# Mutating a minibinder against an Asn/Gln amidotransferase domain-containing protein

The target is an Asn/Gln amidotransferase domain-containing protein from *Rhodosorus marinus*.

Target sequence: MAALRSRGMEVGWAIRSLGNFRTSFSGSAAGFHTLSPLLVSLADKISDDMKAAMKSRDADRLKPLRAMRARFVNKMKETGADSLSDHDATALLKSLAKQYSESIELYEQAKRPDLVASEKAELKIVRTYLPKLADEATVQKWVDEALTELGAGKVNVGRAMGMLMKSRKGAVDPILAKKLIEDRLQGA

Starting binder: MTEEQEVAFQIELQRLKGEFRSAMRSVANNPAYSRDEKRRRLQEIFAIQDGWLERFERRVARIAAQ

Co-folded model of the target and the binder:
Amino acid sequence: MAALRSRGMEVGWAIRSLGNFRTSFSGSAAGFHTLSPLLVSLADKISDDMKAAMKSRDADRLKPLRAMRARFVNKMKETGADSLSDHDATALLKSLAKQYSESIELYEQAKRPDLVASEKAELKIVRTYLPKLADEATVQKWVDEALTELGAGKVNVGRAMGMLMKSRKGAVDPILAKKLIEDRLQGA
Amino acid sequence: MTEEQEVAFQIELQRLKGEFRSAMRSVANNPAYSRDEKRRRLQEIFAIQDGWLERFERRVARIAAQ
Repeated sequence: MAALRSRGMEVGWAIRSLGNFRTSFSGSAAGFHTLSPLLVSLADKISDDMKAAMKSRDADRLKPLRAMRARFVNKMKETGADSLSDHDATALLKSLAKQYSESIELYEQAKRPDLVASEKAELKIVRTYLPKLADEATVQKWVDEALTELGAGKVNVGRAMGMLMKSRKGAVDPILAKKLIEDRLQGA
Repeated sequence: MTEEQEVAFQIELQRLKGEFRSAMRSVANNPAYSRDEKRRRLQEIFAIQDGWLERFERRVARIAAQ
């Protein structure tokens, strides 16, 4: 069946057709069963966004939302819990995002730009549910501040990274920060 | 197709992709392979993955049609 490999787009159709499932809760008075705004979890938000993507037939959003929700449901089943904490949900999404990133690197090395494009589109959507990292302009500002605090004469990438990460751990992409530090140390 | 079946298929799909990713990474990180050798071996693993994914998706489509 060698010819079937060329049917990658039909593969996307088969998975997409699984998304026509509707929950029976759509008929209830949503105002009576709406969770308190103070208790809307990340897992609930993703489940709601998946239902919205189904209604709008937004296949591009639906595919990664299904993948995310499946991880949450499987985790709750594994632990016997009725709900999933935002900490655990975030960890599962970070794992999924890393998985997409690894696939992208391998697909690029194998010269499969069609698969690279689809994985990047899905990864972009997953990242919208993760804590936002500082943008390049903000990281550049923090790099400049760190270099200023270190002063002249003893600046290297390791010291600048240490200074930057001391107060901003978790808010900055270490790869971006290292690049910007190296760029600023050029010619020093 | 039920919600439980949909979740199970998604988890199986992710596990299959993970197994292929691990095999591809083993080739990609092997210092004994030249750049051309890595490309050839990755393409071989890709062909196997394509066959697996197609059979998986045909099974899902068959069940969804019931």

Every structure and effect described here comes from computer prediction, and none has been confirmed by experiment.

## Trial 1: R25K and L42I

Binder Arg25 forms a salt bridge with target Glu102, and binder Leu42 rests against target Gln109. What do two conservative swaps do?

Result: The pair is predicted to be neutral, and the starting design remains the running best. The pose shifts, but Lys25 keeps the salt bridge and Ile42 still meets Gln109, so each probably does its predecessor's job.

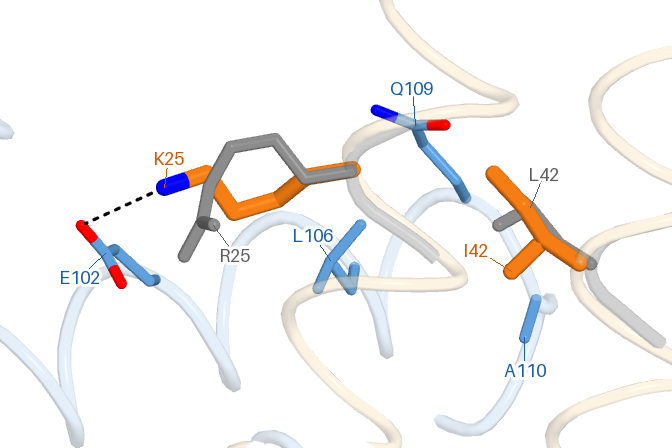
R25K and L42I near target Glu102 and Gln109, with old side chains gray, new ones orange and target residues blue. In every panel, a dashed line is a polar contact in that particular model; the discussion ignores those that don't recur across predictions.

## Trial 2: M1V and V7F

Binder Met1 has no lasting target contact, while Val7 sits against the target's Ala70 and Val73. How do valine at 1 and phenylalanine at 7 fare?

Result: The predicted effect is negative. Phe7 keeps both partners and also reaches target Asn74 and Lys77. The ring may be too bulky here, though M1V could share the blame.

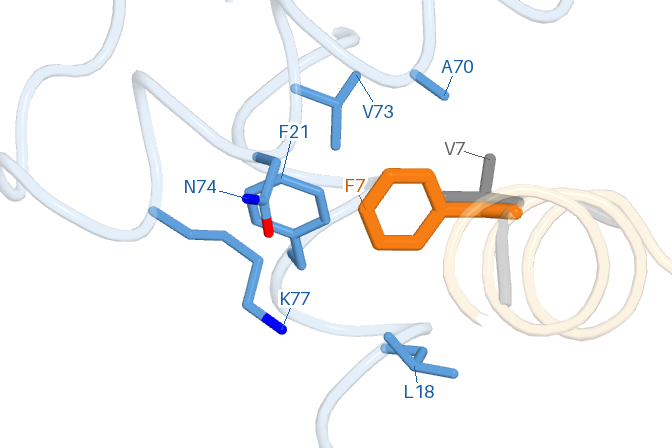
V7F with target Ala70, Val73, Asn74 and Lys77.

## Trial 3: Q49E

Gln49, on the binder's second helix, only grazes target Tyr107. Does a negative charge here matter?

Result: Q49E is predicted to be deleterious. The pose moves, yet Glu49 brushes Tyr107 just as lightly, so the contacts do not explain the loss.

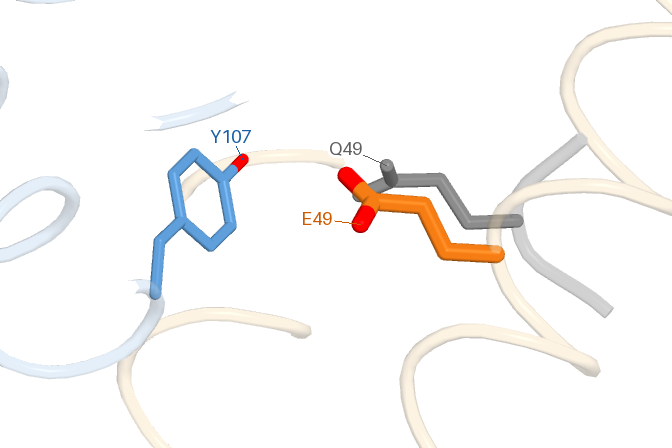
Q49E beside target Tyr107.

## Trial 4: E3D

Binder Glu3 lies against target Phe21 and pairs with target Arg69. What if the acid is one carbon shorter?

Result: The prediction is essentially unchanged, and the mutation is not kept. Asp3 hardly reaches Arg69, and binder Glu6 stops packing against target Arg66, suggesting that these contacts contribute little.

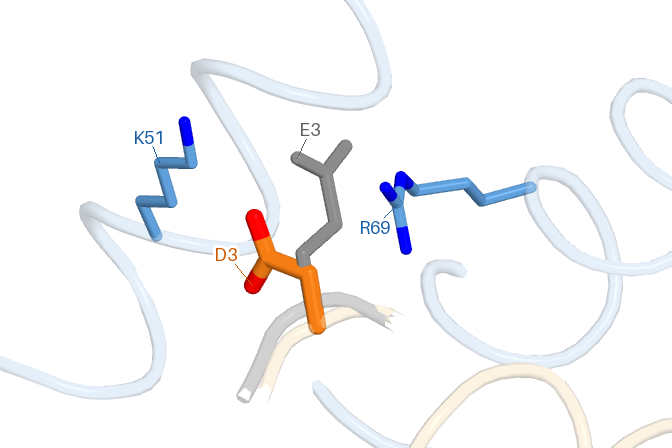
E3D with target Lys51 and Arg69.

## Trial 5: R25P

Arg25 reaches target Glu102 from the binder's first helix. What happens with proline in its place?

Result: The predicted effect is strongly negative, and the binder can no longer be placed reliably. Unlike lysine, proline gives up the charge and lacks the backbone NH that a helix uses for hydrogen bonding. Either loss could be responsible.

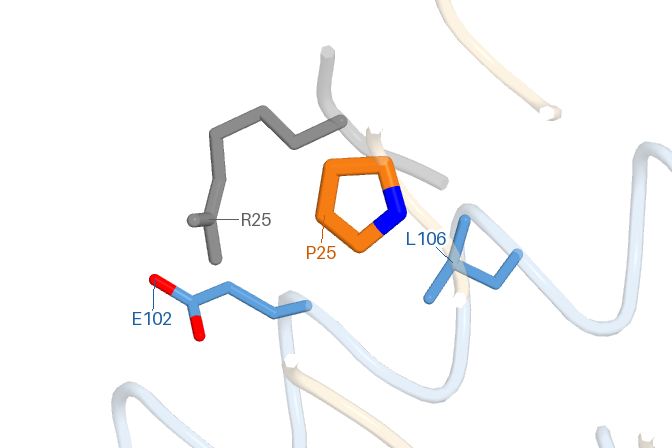
R25P with target Glu102 and Leu106.

## Trial 6: E6K and Q49I

Binder Glu6 leans on target Arg66 in a salt bridge, and binder Gln49 skims target Tyr107. What comes of reversing the first residue's charge and making the second hydrophobic?

Result: Together they are predicted to be highly deleterious, with no trustworthy pose to inspect. Repulsion between Lys6 and Arg66 is conceivable, but the trial cannot assign the damage to either mutation.

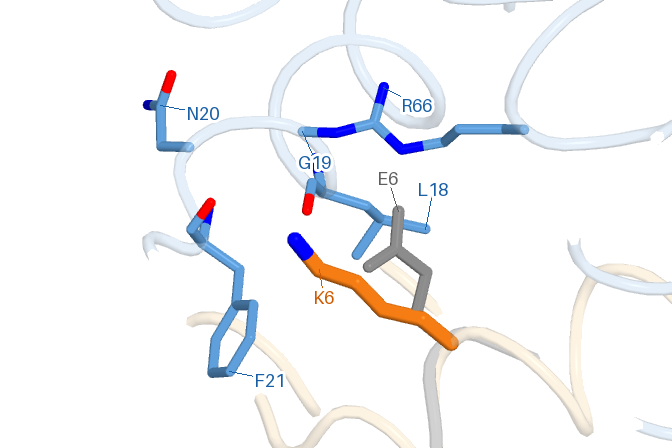
E6K laid onto the earlier pose, with target Phe21 and Arg66.

## Trial 7: V7I and R25K

Binder Val7 touches the target's Ala70 and Val73, and binder Arg25 pairs with target Glu102. How does an extra carbon at 7 combine with lysine at 25?

Result: The predicted effect is positive, making this the running best. In a shifted pose, Ile7 meets target Arg69 and Val73, while Lys25 lies along Glu102 and keeps the salt bridge. Both may fit more snugly, but neither is tested alone.

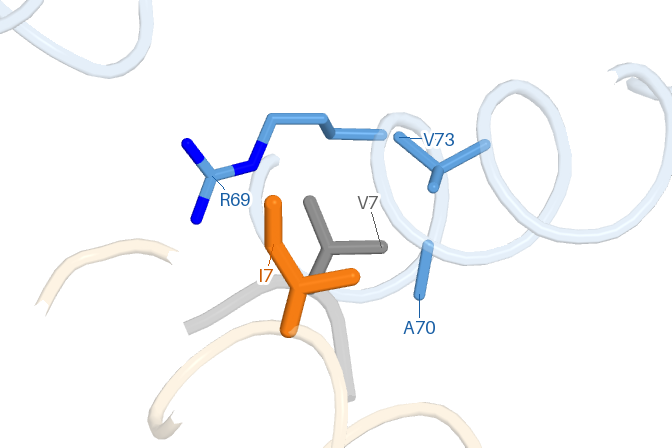
V7I with target Arg69, Ala70 and Val73.

## Trial 8: E3G and I7L

Binder Glu3 now contacts the target's Val11 and Arg69, and binder Ile7 rests on Arg69 and Val73. What follows from glycine at 3 and leucine at 7?

Result: This variant is predicted to be deleterious. Gly3 holds no steady contact, and Leu7 settles on target Ala70 and Val73. Since trial 4 tolerates losing the Arg69 salt bridge, glycine's tendency to loosen helices or leucine's different shape seems a likelier cause.

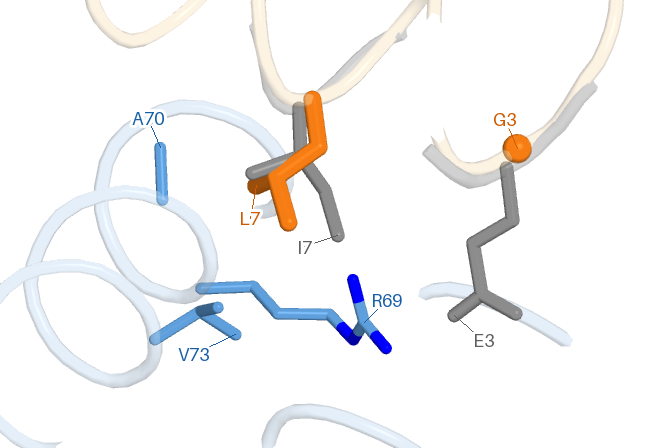
E3G and I7L with target Arg69, Ala70 and Val73.

## Trial 9: E3D and I7V

Binder Glu3 and Ile7 both touch target Arg69, along with target Val11 and Val73 respectively. What if each loses a carbon?

Result: The predicted effect is negligible, so the running best stands. Asp3 bridges to Arg69, Val7 returns to target Ala70 and Val73, and binder Glu6 regains its packing against target Arg66. Valine seems serviceable, which cautions against crediting isoleucine alone for trial 7.

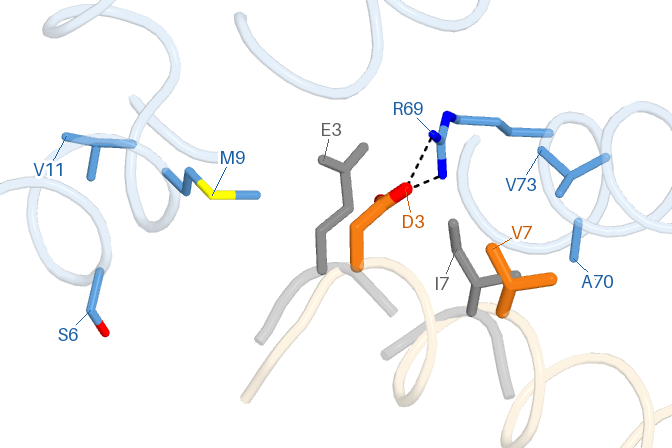
E3D and I7V with target Val11, Arg69, Ala70 and Val73.

## Trial 10: F46V

Phe46, on the binder's second helix, presses against the target's Tyr107 and Ala110. How does the much smaller valine compare?

Result: F46V is predicted to be strongly beneficial and joins the running best. Val46 contacts target Tyr107 and Arg112. As the pose adjusts, binder Met24 gains packing against Tyr107, binder Glu6 does so against target Arg66, and binder Lys17 escapes the like charge of target Lys63. Removing the ring plausibly lets the whole binder seat better.

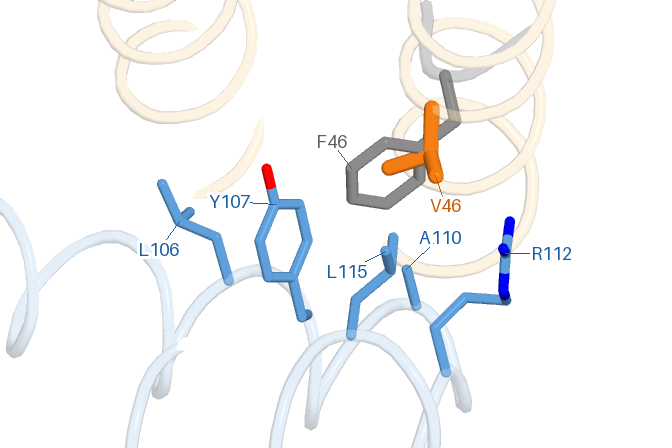
F46V with target Tyr107, Ala110 and Arg112.

## Trial 11: E6D and Q14L

Binder Glu6 now forms salt bridges with the target's Arg66 and Arg69, and binder Gln14 hydrogen bonds to target Arg71. What do a shorter acid and a nonpolar leucine bring?

Result: Little changes in the prediction, and neither is kept. Asp6 retains both bridges, while Leu14 lies against target Ala70 and Arg71. Nonpolar contact may offset the lost hydrogen bond.

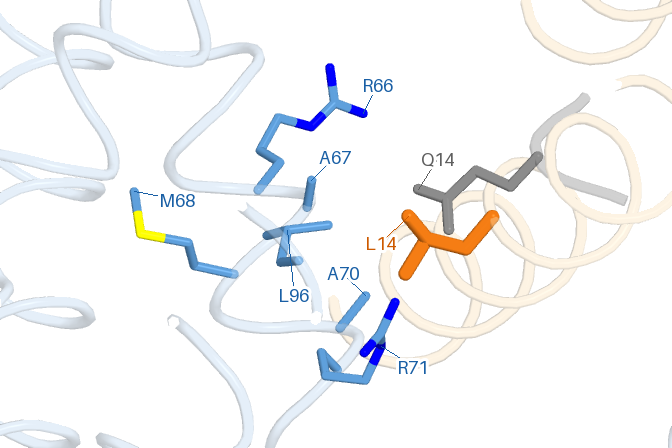
Q14L with target Ala67, Ala70 and Arg71.

## Trial 12: E3D and Q14L

Binder Glu3 pairs with target Arg69, and binder Gln14 bonds to target Arg71. Does leucine at 14 behave differently alongside aspartate at 3?

Result: This pair, too, is predicted to be neutral. Asp3 holds the salt bridge, and Leu14 touches target Ala67, Ala70 and Arg71, again suggesting an even trade.

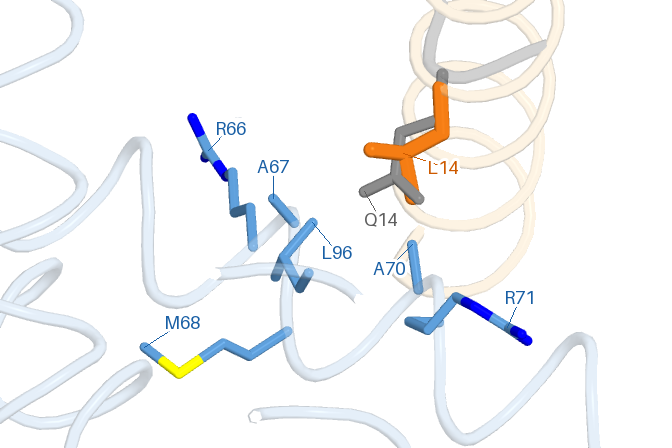
Q14L among target Ala67, Met68, Ala70 and Arg71.

## Trial 13: E4L

Binder Glu4 has no consistent partner on the target. What does a hydrophobic residue do here?

Result: The predicted effect is neutral. Leu4 finds target Ile15 and Leu18, and nearby binder residues add packing, but binder Glu6 loses its bridge to target Arg69. The gains and the loss may cancel.

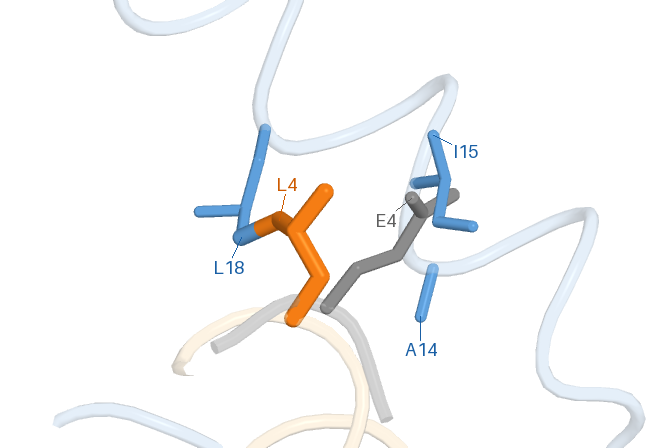
E4L with target Ala14, Ile15 and Leu18.

## Trial 14: E4N and E6R

Binder Glu4 lacks a steady contact, whereas Glu6 engages the target's Arg66 and Arg69. What if the first becomes uncharged and the second positive?

Result: No clear difference is predicted. Asn4 stays unengaged, and Arg6 sits near the like-charged Arg66. Binder Glu3 switches its salt bridge from Arg69 to Arg66 and meets target Met50 and Met54, perhaps compensating. Positive charge at 6 therefore seems insufficient by itself to explain trial 6.

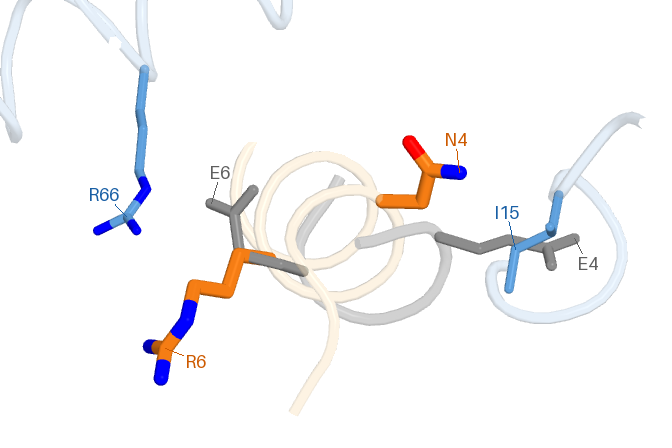
E4N and E6R with target Ile15 and Arg66.

## Trial 15: E4M and E6D

The running best still has its unpartnered Glu4, and its Glu6 bridging target Arg66 and Arg69. How do methionine and aspartate fare in their places?

Result: The combination is predicted to be neutral. Met4 finds no stable contact and Asp6 keeps both bridges, so the interface chemistry probably changes little.

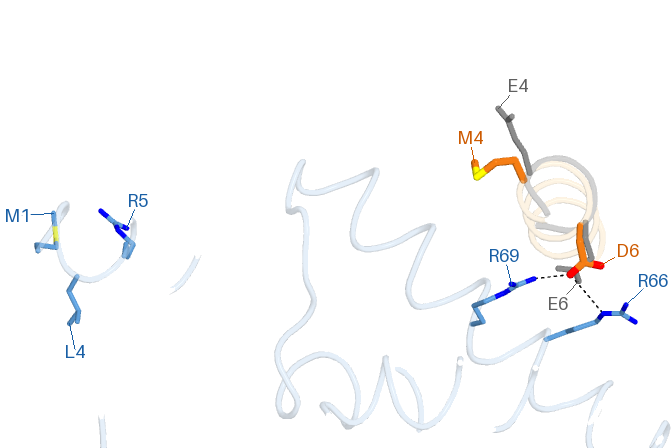
E4M and E6D with target Leu4, Arg66 and Arg69.

## Trial 16: E6D

Binder Glu6 packs against target Arg66 as well as pairing with it and Arg69. What does shortening it do on its own?

Result: The predicted effect is again neutral. Asp6 gives up the packing but preserves both salt bridges, suggesting that the extra carbon is dispensable.

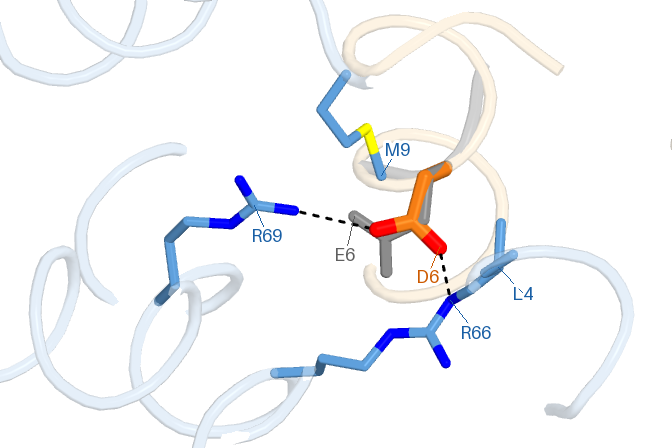
E6D with target Arg66 and Arg69.

## The overall best: V7I, R25K and F46V

The design from trial 10 finishes on top, with a confidently modelled interface and a large predicted gain over the start.

Final binder: MTEEQEIAFQIELQRLKGEFRSAMKSVANNPAYSRDEKRRRLQEIVAIQDGWLERFERRVARIAAQ

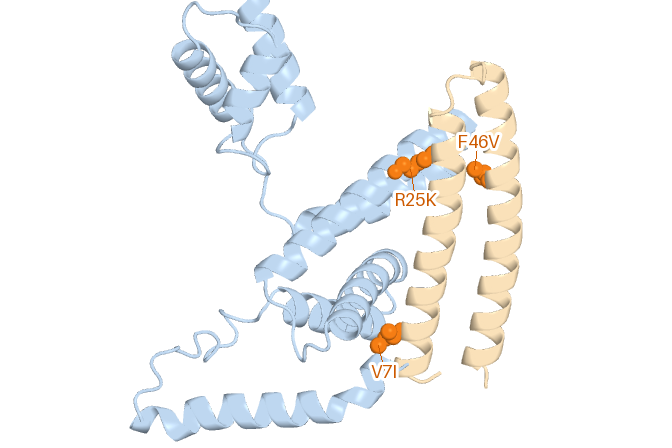
The final complex, with the target pale blue, the binder pale orange and the V7I, R25K and F46V side chains as orange spheres.

## What this target wants from a binder

Most clearly, the predictions favor compact valine over phenylalanine at binder position 46, against target Tyr107 and Arg112. Around it, binder Met24 and Leu42 cover target Leu106, Tyr107, Gln109 and Ala110, while binder Gln49 hydrogen bonds to Tyr107. Binder position 7, beside target Val73, suits a beta-branched isoleucine or valine.

Complementary charges surround this packing. Lysine or arginine at binder position 25 pairs with target Glu102. Binder Lys17 and Asp50 pair with target Glu119 and Arg112, though no trial tests them. Either acid serves at binder positions 3 and 6, facing target Arg66 and Arg69, while positions 4 and 14 accept both polar and nonpolar residues.

The predictions disfavor proline at binder position 25 and glutamate at 49. Phenylalanine or leucine at 7, glycine at 3, lysine at 6 and isoleucine at 49 also warrant caution, although each loses only as half of a pair.